# Nanobody design against a Bacteroidota DUF4878 domain-containing protein

Target sequence: MNKFVLAALLFAGLFFNSCERKLSQNDVENELKKAMTNQLYKGIGNDSSKVKYQVVSVNFFEDKGFYECEFKVHMTSNTTDTTGIMAARISKDFSRVARKY

Starting nanobody, numbered sequentially along the chain: QVQLVESGGGLVQAGGSLRLSCAASGSGFRILRMGWYRQAPGKQRELVAVIDSDGDTNYADSVEGRSTISSDNAKNTVYLQLSSLKPEDTAVYYCNALAQHRDYSNIPFYYWGQGTQVTVSS

This is the structural model for those sequences.
Amino acid sequence: MNKFVLAALLFAGLFFNSCERKLSQNDVENELKKAMTNQLYKGIGNDSSKVKYQVVSVNFFEDKGFYECEFKVHMTSNTTDTTGIMAARISKDFSRVARKY
Amino acid sequence: QVQLVESGGGLVQAGGSLRLSCAASGSGFRILRMGWYRQAPGKQRELVAVIDSDGDTNYADSVEGRSTISSDNAKNTVYLQLSSLKPEDTAVYYCNALAQHRDYSNIPFYYWGQGTQVTVSS
Repeated sequence: MNKFVLAALLFAGLFFNSCERKLSQNDVENELKKAMTNQLYKGIGNDSSKVKYQVVSVNFFEDKGFYECEFKVHMTSNTTDTTGIMAARISKDFSRVARKY
Repeated sequence: QVQLVESGGGLVQAGGSLRLSCAASGSGFRILRMGWYRQAPGKQRELVAVIDSDGDTNYADSVEGRSTISSDNAKNTVYLQLSSLKPEDTAVYYCNALAQHRDYSNIPFYYWGQGTQVTVSS
């Protein structure tokens, strides 16, 4: 799954005459995970003392200038230990995260 | 940990019917929505039907009129009745749930089952 997305994203790099700067798939994944992590902690007032989020991985594709993402997230607290999926759309500059329900 | 367990898949003749079930196990969460998706070989996973905690439903066009989704909220269980089955309904059917943990953030998570195979022979 992630491997075929890597091949698709590298296609633009085969045209070395392009002036476009393109992040590697790993760089995009890291930025998406960072953006999602920041959004999760912002939603709880940046207080990590009671709840811990780990954004484990992301599957994503680009659509209409955004990244459409599914994140695997591990959450722990005094009463909860769970891993599940969170969907979000993230702008290409990684500055805007919109959760999808 | 929320776990979703599907049952009711199998082999059925075209024109026949099946009832799929999915139960969510675990504690400390509230189900906001449950539903069914399916994926045939070589195709993308697609919505089949969804039901929310208020009982509101939404169906894909491909199954509207021949499917019914229902829930037993006390058991955190969703059912999908499929009738007038066609060979193109052959797929792995996945249960999906949106659940909100009663912890600090109230941030909901999606959970997926492992899937149950439905095969419709002509």

All structures and binding effects described here were computed, not measured.

Design 1. The binder's CDR3 edits Leu98Asp and Phe109Ser were predicted to diminish binding sharply relative to the starting nanobody. No reliable binding mode emerged. Leu98 had only grazed target Tyr101, whereas Phe109 had lain against target Val73, Met75, Thr82, Gly84 and Met86. A small, polar serine probably could not cover that largely nonpolar strand surface, although the aspartate may also have contributed.

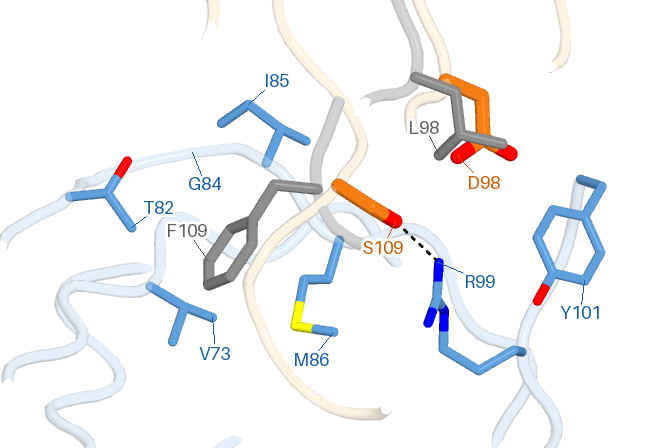
Phe109Ser and Leu98Asp near target Val73, Met86 and Tyr101, with old side chains gray, new ones orange and target residues blue. These views use one predicted model apiece and draw its polar contacts as dashes; only those that persist from model to model count as bonds in the text.

Design 2. With His101Lys and Tyr104Asp in CDR3, the modelled interface deteriorated severely. The nanobody could not be placed with confidence. His101 had rested on target Met75, Thr80 and Thr82, and Tyr104 on target Lys50 and Val51. Both rings gave way to charged groups, which are costly to shield from water.

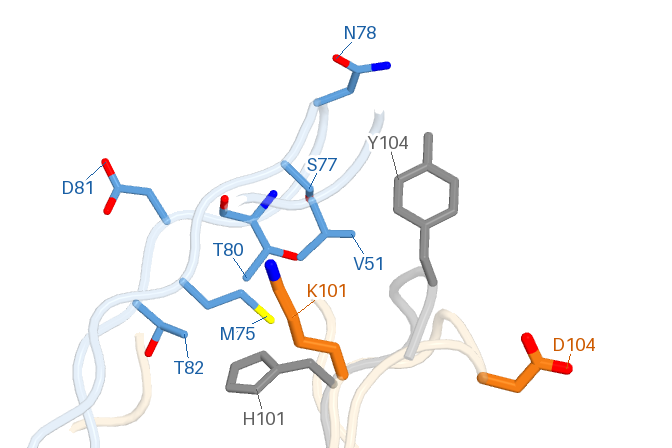
Tyr104Asp and His101Lys near target Val51, Met75 and Thr80, with the variant laid onto the earlier pose.

Design 3. His101Asp with Phe109Arg was expected to reduce affinity greatly. The complex again had no dependable arrangement. The original rings had shared target Met75 and Thr82, and this uncharged patch plausibly offered nothing to compensate for burying aspartate or arginine.

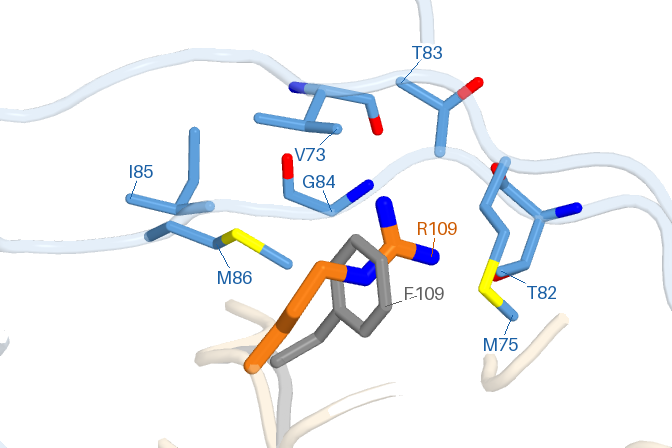
Phe109Arg near target Val73, Met75 and Met86, with the variant laid onto the earlier pose.

Design 4. The CDR3 edits Tyr110Trp and Tyr111His caused a large drop in predicted binding. No trustworthy pose was found. Tyr110 had paired backbones with target Ile85, contacted the Ile85 and Tyr101 side chains, and hydrogen-bonded to the Tyr101 backbone. Binder Tyr111 had covered target Gly84 and hydrogen-bonded to Thr82, a reach that the shorter histidine may have lacked.

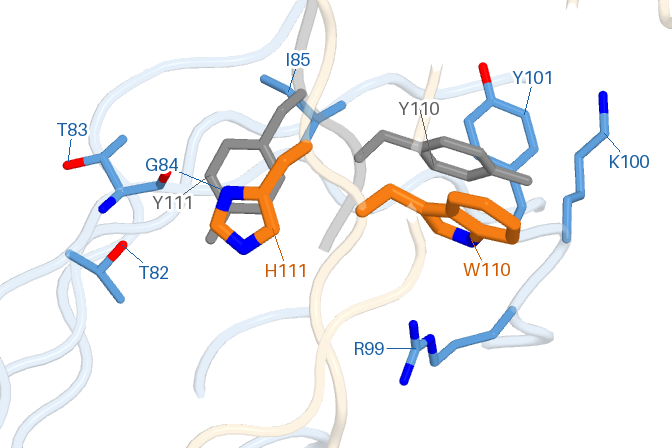
Tyr110Trp and Tyr111His near target Thr82, Gly84, Ile85 and Tyr101.

Design 5. The modelled interface deteriorated with Leu98Trp and Pro108Leu in CDR3. Trp98 made fuller contact with target Tyr101 than leucine had. However, Leu108 only brushed target Met86 and Arg99, losing proline's contact with Tyr101 and its backbone hydrogen bond to Arg99. The binder's framework Gln1 also lost its hydrogen bonds to target Thr82 and Thr83. Proline's rigidity may have helped shape the loop.

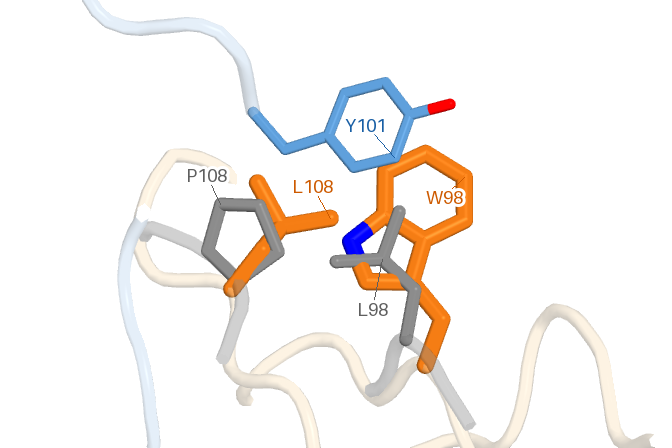
Pro108Leu and Leu98Trp beside target Tyr101.

Design 6. Arg33Leu in CDR1, combined with His101Leu, was predicted to diminish binding substantially. Position 33 lost its faint contact with target Tyr101, and Leu101 scarcely reached target Met75, Thr80 and Thr82. Binder Gln1 again lost its hydrogen bonds. The patch under position 101 seemed to suit a flat ring better than a branched side chain.

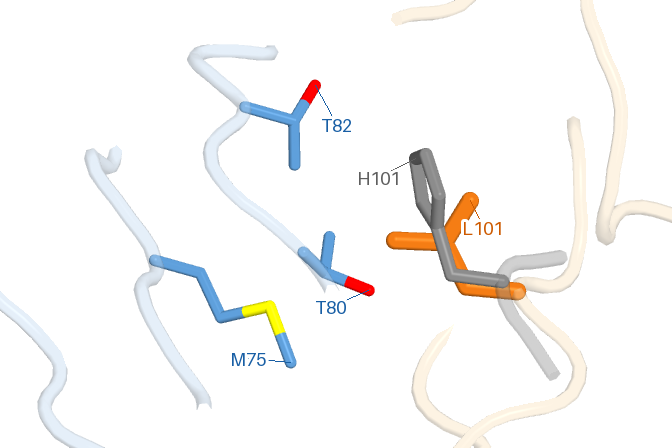
His101Leu beside target Met75, Thr80 and Thr82.

Design 7. Expected affinity fell steeply with Arg33Glu and the CDR3 edit Ser105Gly. The nanobody adopted a different pose, in which Glu33 had no stable contact. Ser105 had hydrogen-bonded to target Tyr53, while Gly105 bonded through its backbone to target Arg99 instead. The charge reversal, the added flexibility or both could have caused the rearrangement.

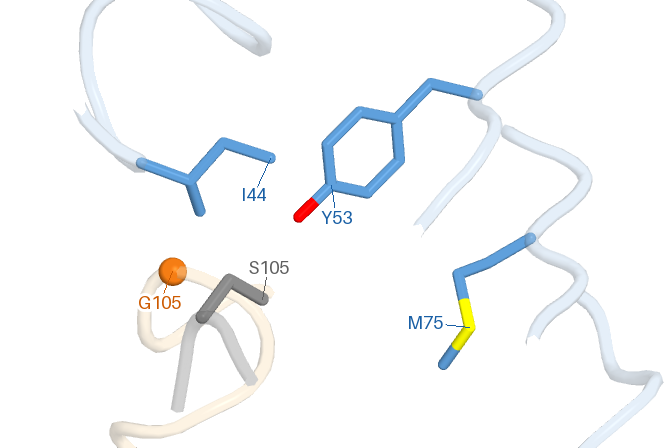
Ser105Gly near target Ile44, Tyr53 and Met75.

Design 8. Pro108Asn and Tyr111Asp were expected to reduce affinity severely. No credible complex formed in the prediction. The edits removed the proline ring from target Tyr101 and the tyrosine ring from target Gly84. Glycine leaves the backbone exposed for a flat ring to lie on, and aspartate was probably a poor substitute there.

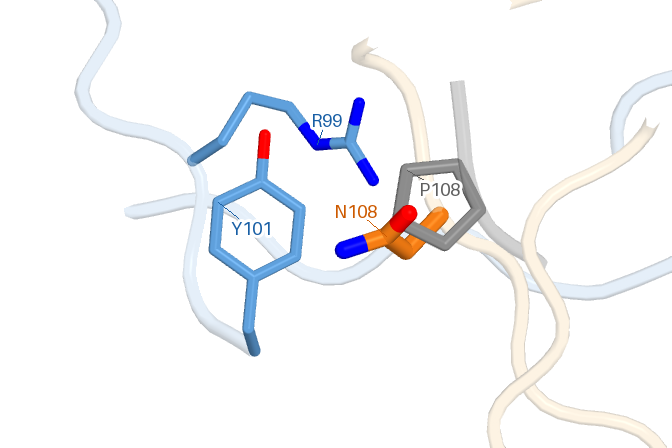
Pro108Asn near target Arg99 and Tyr101, with the variant laid onto the earlier pose.

Design 9. Pairing Tyr104Gln with Tyr111Asp also made the modelled interface much worse. The nanobody's placement was uncertain. Tyr104 had contacted target Lys50 and Val51, and Tyr111 target Thr82 and Gly84. The aspartate shared with design 8 was a likely contributor, but it was never tested alone.

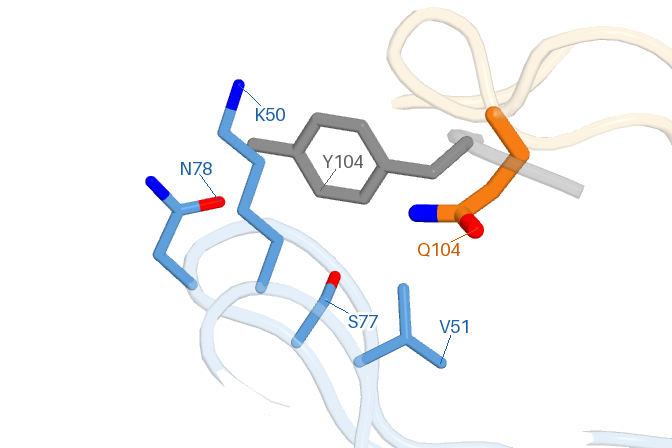
Tyr104Gln near target Lys50, Val51 and Ser77.

Design 10. His101Phe and Tyr104Gly were predicted to boost binding. Phe101 kept histidine's contacts with target Met75, Thr80 and Thr82, offering them a more hydrophobic ring. Gly104 gave up target Lys50 and Val51 and lightly touched Ile44, Tyr53 and Met75. Binder Ser105 now met target Gly43 and bonded to Tyr53 through its backbone, and binder Gln1 paired backbones with target Asp81, although Pro108 lost its bond to target Arg99. Glycine may have let the loop settle differently, but neither edit was isolated. Both were carried forward in the current lead.

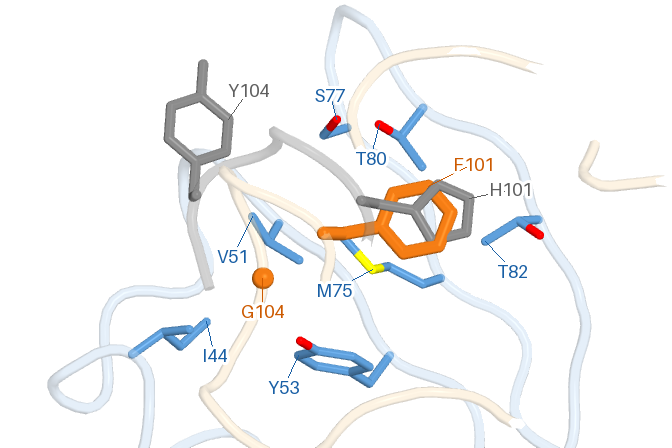
His101Phe and Tyr104Gly near target Ile44, Tyr53, Met75, Thr80 and Thr82.

Design 11. Against the current lead, Ser105Thr and Pro108Asp were expected to reduce affinity considerably. Thr105 touched target Ile44 in place of serine's contacts with Leu40, Gly43 and Tyr53. Asp108 left target Tyr101 and only skimmed Ile85, Met86 and Arg99, forming no salt bridge with the arginine. Binder Asn106 and Ile107 also lost contacts, suggesting a disturbance across the loop.

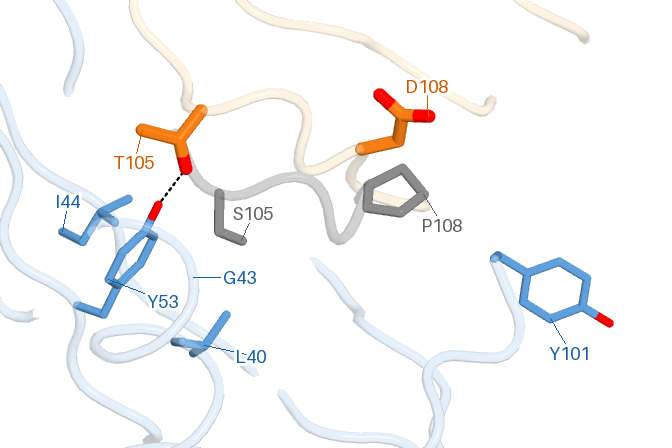
Ser105Thr and Pro108Asp near target Leu40, Ile44, Tyr53 and Tyr101.

Design 12. Predicted binding diminished with the CDR3 edits Ile107Tyr and Pro108Trp. Ile107 had nestled against target Met36, Leu40, Met86 and Arg99. Tyr107 kept all but Met36, added Ile44 and Tyr53, and hydrogen-bonded to the Leu40 backbone, while Trp108 stayed on target Tyr101. However, binder Ser105 and Asn106 lost their backbone hydrogen bonds to the target, so the bulky rings may have displaced their neighbours.

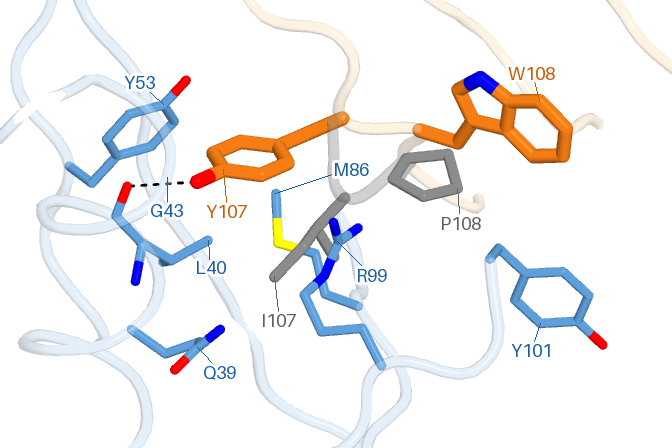
Ile107Tyr and Pro108Trp near target Leu40, Tyr53, Met86 and Tyr101.

Design 13. The CDR3 edits Phe101Tyr and Asn106Phe were expected to reduce affinity. The binder's new Tyr101 retained the contacts with target Met75, Thr80 and Thr82, but its hydroxyl gained no hydrogen bond. Asn106 had bonded through its backbone to target Arg99, whereas Phe106 found no lasting partner, probably leaving a hydrophobic ring unused. Binder Gln1 also lost its pairing with target Asp81.

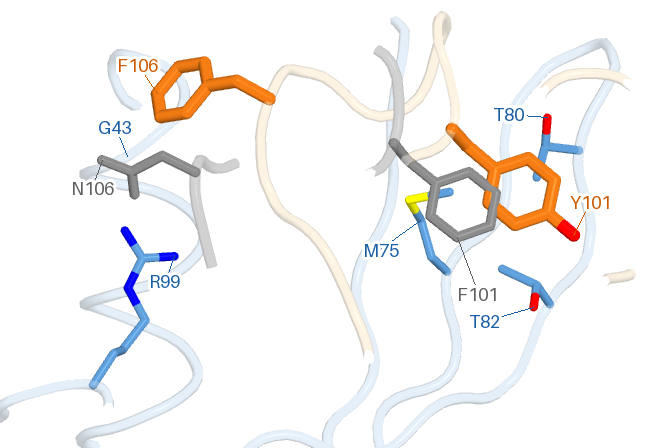
Phe101Tyr and Asn106Phe near target Gly43, Met75, Thr82 and Arg99.

Design 14. The modelled interface deteriorated markedly with Phe101Leu and Ile107Gln. Gln107 traded most of isoleucine's packing for hydrogen bonds to target Tyr53 and the Leu40 backbone. As in design 6, Leu101 made only glancing contact with target Met75, Thr80 and Thr82, and binder Gln1 lost its hydrogen bonds. The repeated pattern suggested that a ring at 101 also helped seat the nanobody's N-terminus.

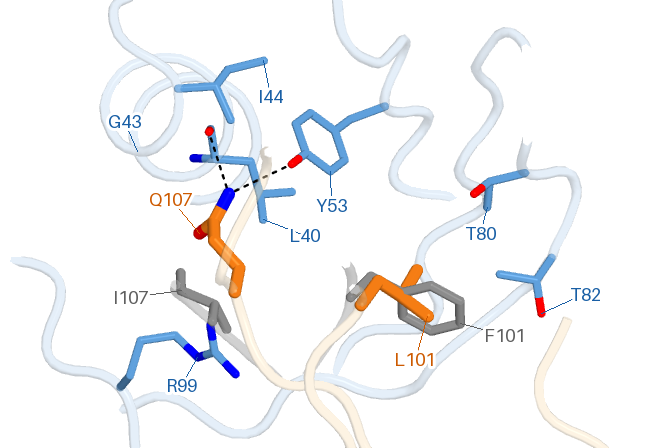
Ile107Gln and Phe101Leu near target Leu40, Tyr53, Thr80 and Thr82.

Design 15. Leu98Gly together with Tyr111Leu was predicted to diminish binding drastically. No pose could be assigned reliably. In the current lead, Leu98 rested on target Tyr101, a contact for which glycine had no side chain. Leucine at 111 offered neither a flat face for target Gly84 nor a hydroxyl for Thr82.

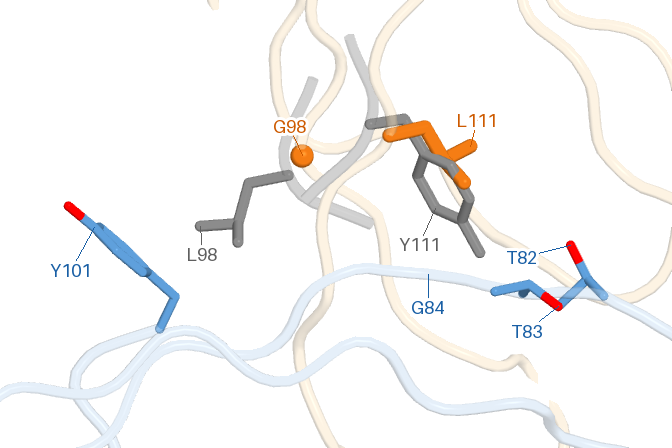
Tyr111Leu and Leu98Gly near target Thr82, Gly84 and Tyr101.

Design 16. A large loss of affinity was expected from Arg33Tyr and the CDR3 edit Asp103Leu. The pose shifted, taking position 33 from the edge of target Tyr101 to faint contacts with Asp47, Lys50 and Val51. Asp103 had hydrogen-bonded to target Ser77, Thr79 and Thr80, whereas Leu103 held no consistent contact. That hydroxyl-rich loop likely needed a hydrogen-bond acceptor.

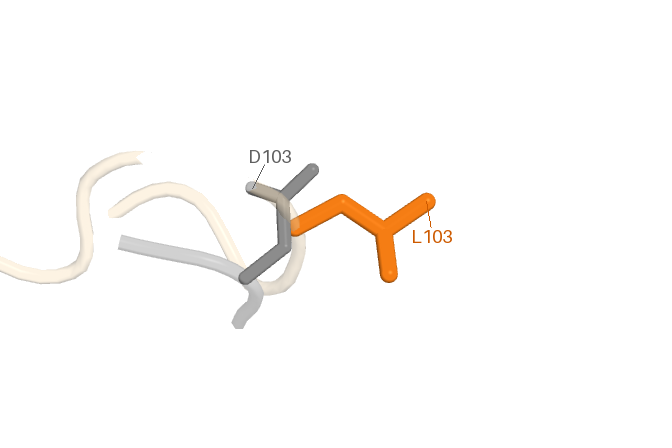
Asp103Leu with the old binder laid onto the new pose and no target residue close enough to be drawn.

Design 17. Phe109Leu and Tyr111Gln left the modelled interface far poorer. Leu109 still reached target Val73, Gly84 and Met86, but no longer Met75 or Thr82. Gln111 only brushed target Thr82, Thr83 and Gly84, without tyrosine's hydrogen bond. Keeping 109 hydrophobic and 111 polar was apparently insufficient without the breadth of the rings.

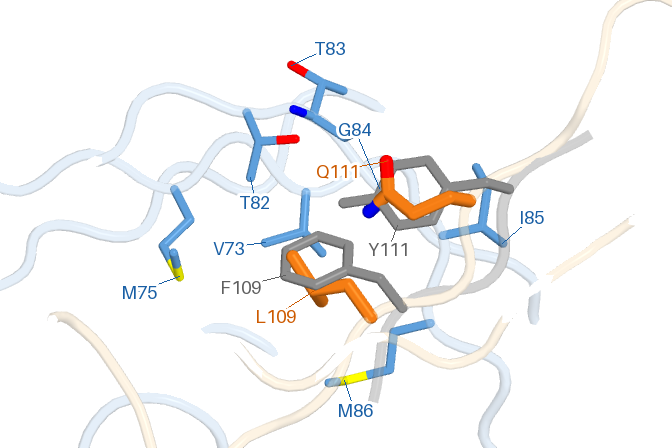
Phe109Leu and Tyr111Gln near target Val73, Met75, Thr82, Gly84 and Met86.

Design 18. Predicted binding was essentially unchanged by Ser105Arg and Tyr110His. Arg105 exchanged serine's contacts for packing on target Ile44 and a salt bridge to Asp47. His110 preserved both the backbone pairing and the side-chain contact with target Ile85. Elsewhere, binder Arg45 gained a salt bridge to target Glu70, while binder Gln1, Asn106 and Ile107 lost contacts. Gains and losses may have cancelled, and the current lead was kept.

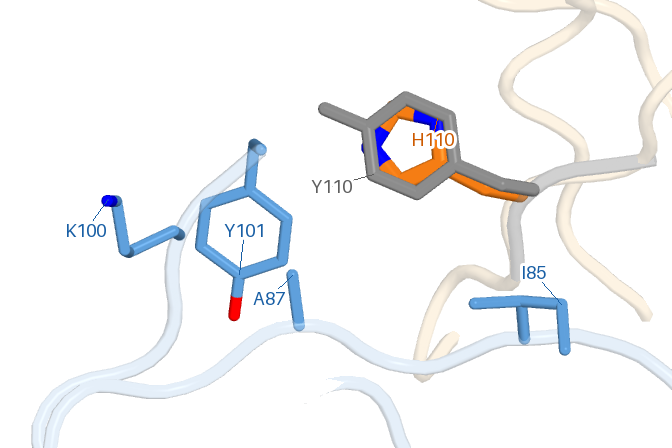
Tyr110His near target Ile85, Ala87 and Tyr101.

Design 19. Ile107Asn and Tyr110Lys were expected to enhance affinity. Asn107 gave up target Met36, Met86 and Arg99, but packed against Leu40 and Tyr53 and hydrogen-bonded to Tyr53 and the Leu40 backbone. Lys110 kept tyrosine's backbone pairing and packing with target Ile85, presumably using its aliphatic stem for the latter. Binder Asn106 moved from target Arg99 to a hydrogen bond with the Gly43 backbone, and Pro108 regained its bond to target Arg99, while Ser105 lost its hold on Gly43 and Tyr53. The compact amide may have suited this site, though neither edit could be credited alone. Both were kept.

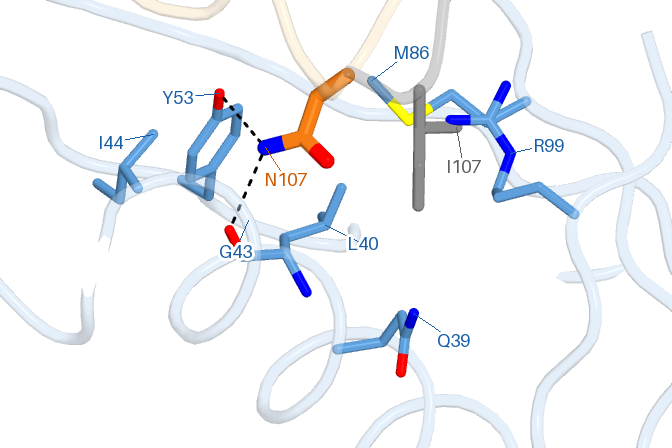
Ile107Asn near target Leu40, Gly43, Tyr53 and Met86.

Design 19 was the best overall, carrying His101Phe, Tyr104Gly, Ile107Asn and Tyr110Lys. Its interface was modelled with confidence, and its predicted binding was far better than that of the starting nanobody.

Final sequence: QVQLVESGGGLVQAGGSLRLSCAASGSGFRILRMGWYRQAPGKQRELVAVIDSDGDTNYADSVEGRSTISSDNAKNTVYLQLSSLKPEDTAVYYCNALAQFRDGSNNPFKYWGQGTQVTVSS

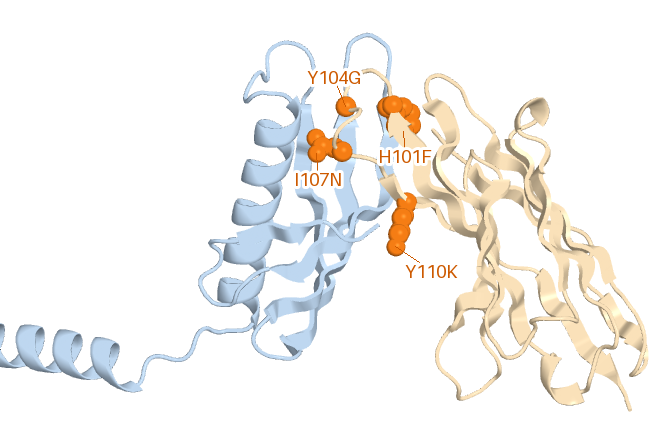
The final complex, with the target pale blue, the binder pale orange and side chains that differ from the start as orange spheres.

Although edits were always tested in pairs, the predictions favored aromatic CDR3 side chains over the target's strands: Phe101 on Met75, Thr80 and Thr82, Phe109 across Val73, Met75, Gly84 and Met86, and Tyr111 over Gly84 with a hydrogen bond to Thr82. Binder Leu98 and Pro108 covered target Tyr101. Position 110 appeared to depend more on backbone pairing with target Ile85 than on a ring, and glycine was accommodated at 104.

Around this core, the predictions favored polar groups with specific partners: binder Asp103 for target Ser77 and Thr79, Asn106 and Asn107 for the helix backbone at Gly43 and Leu40, Asn107 also for Tyr53, and Gln1 for Thr82 and Thr83. They argued against charges or leucine at binder positions 101 and 109, hydrophobic replacements at 103 and 106, and replacing Arg33, Pro108 or Tyr111.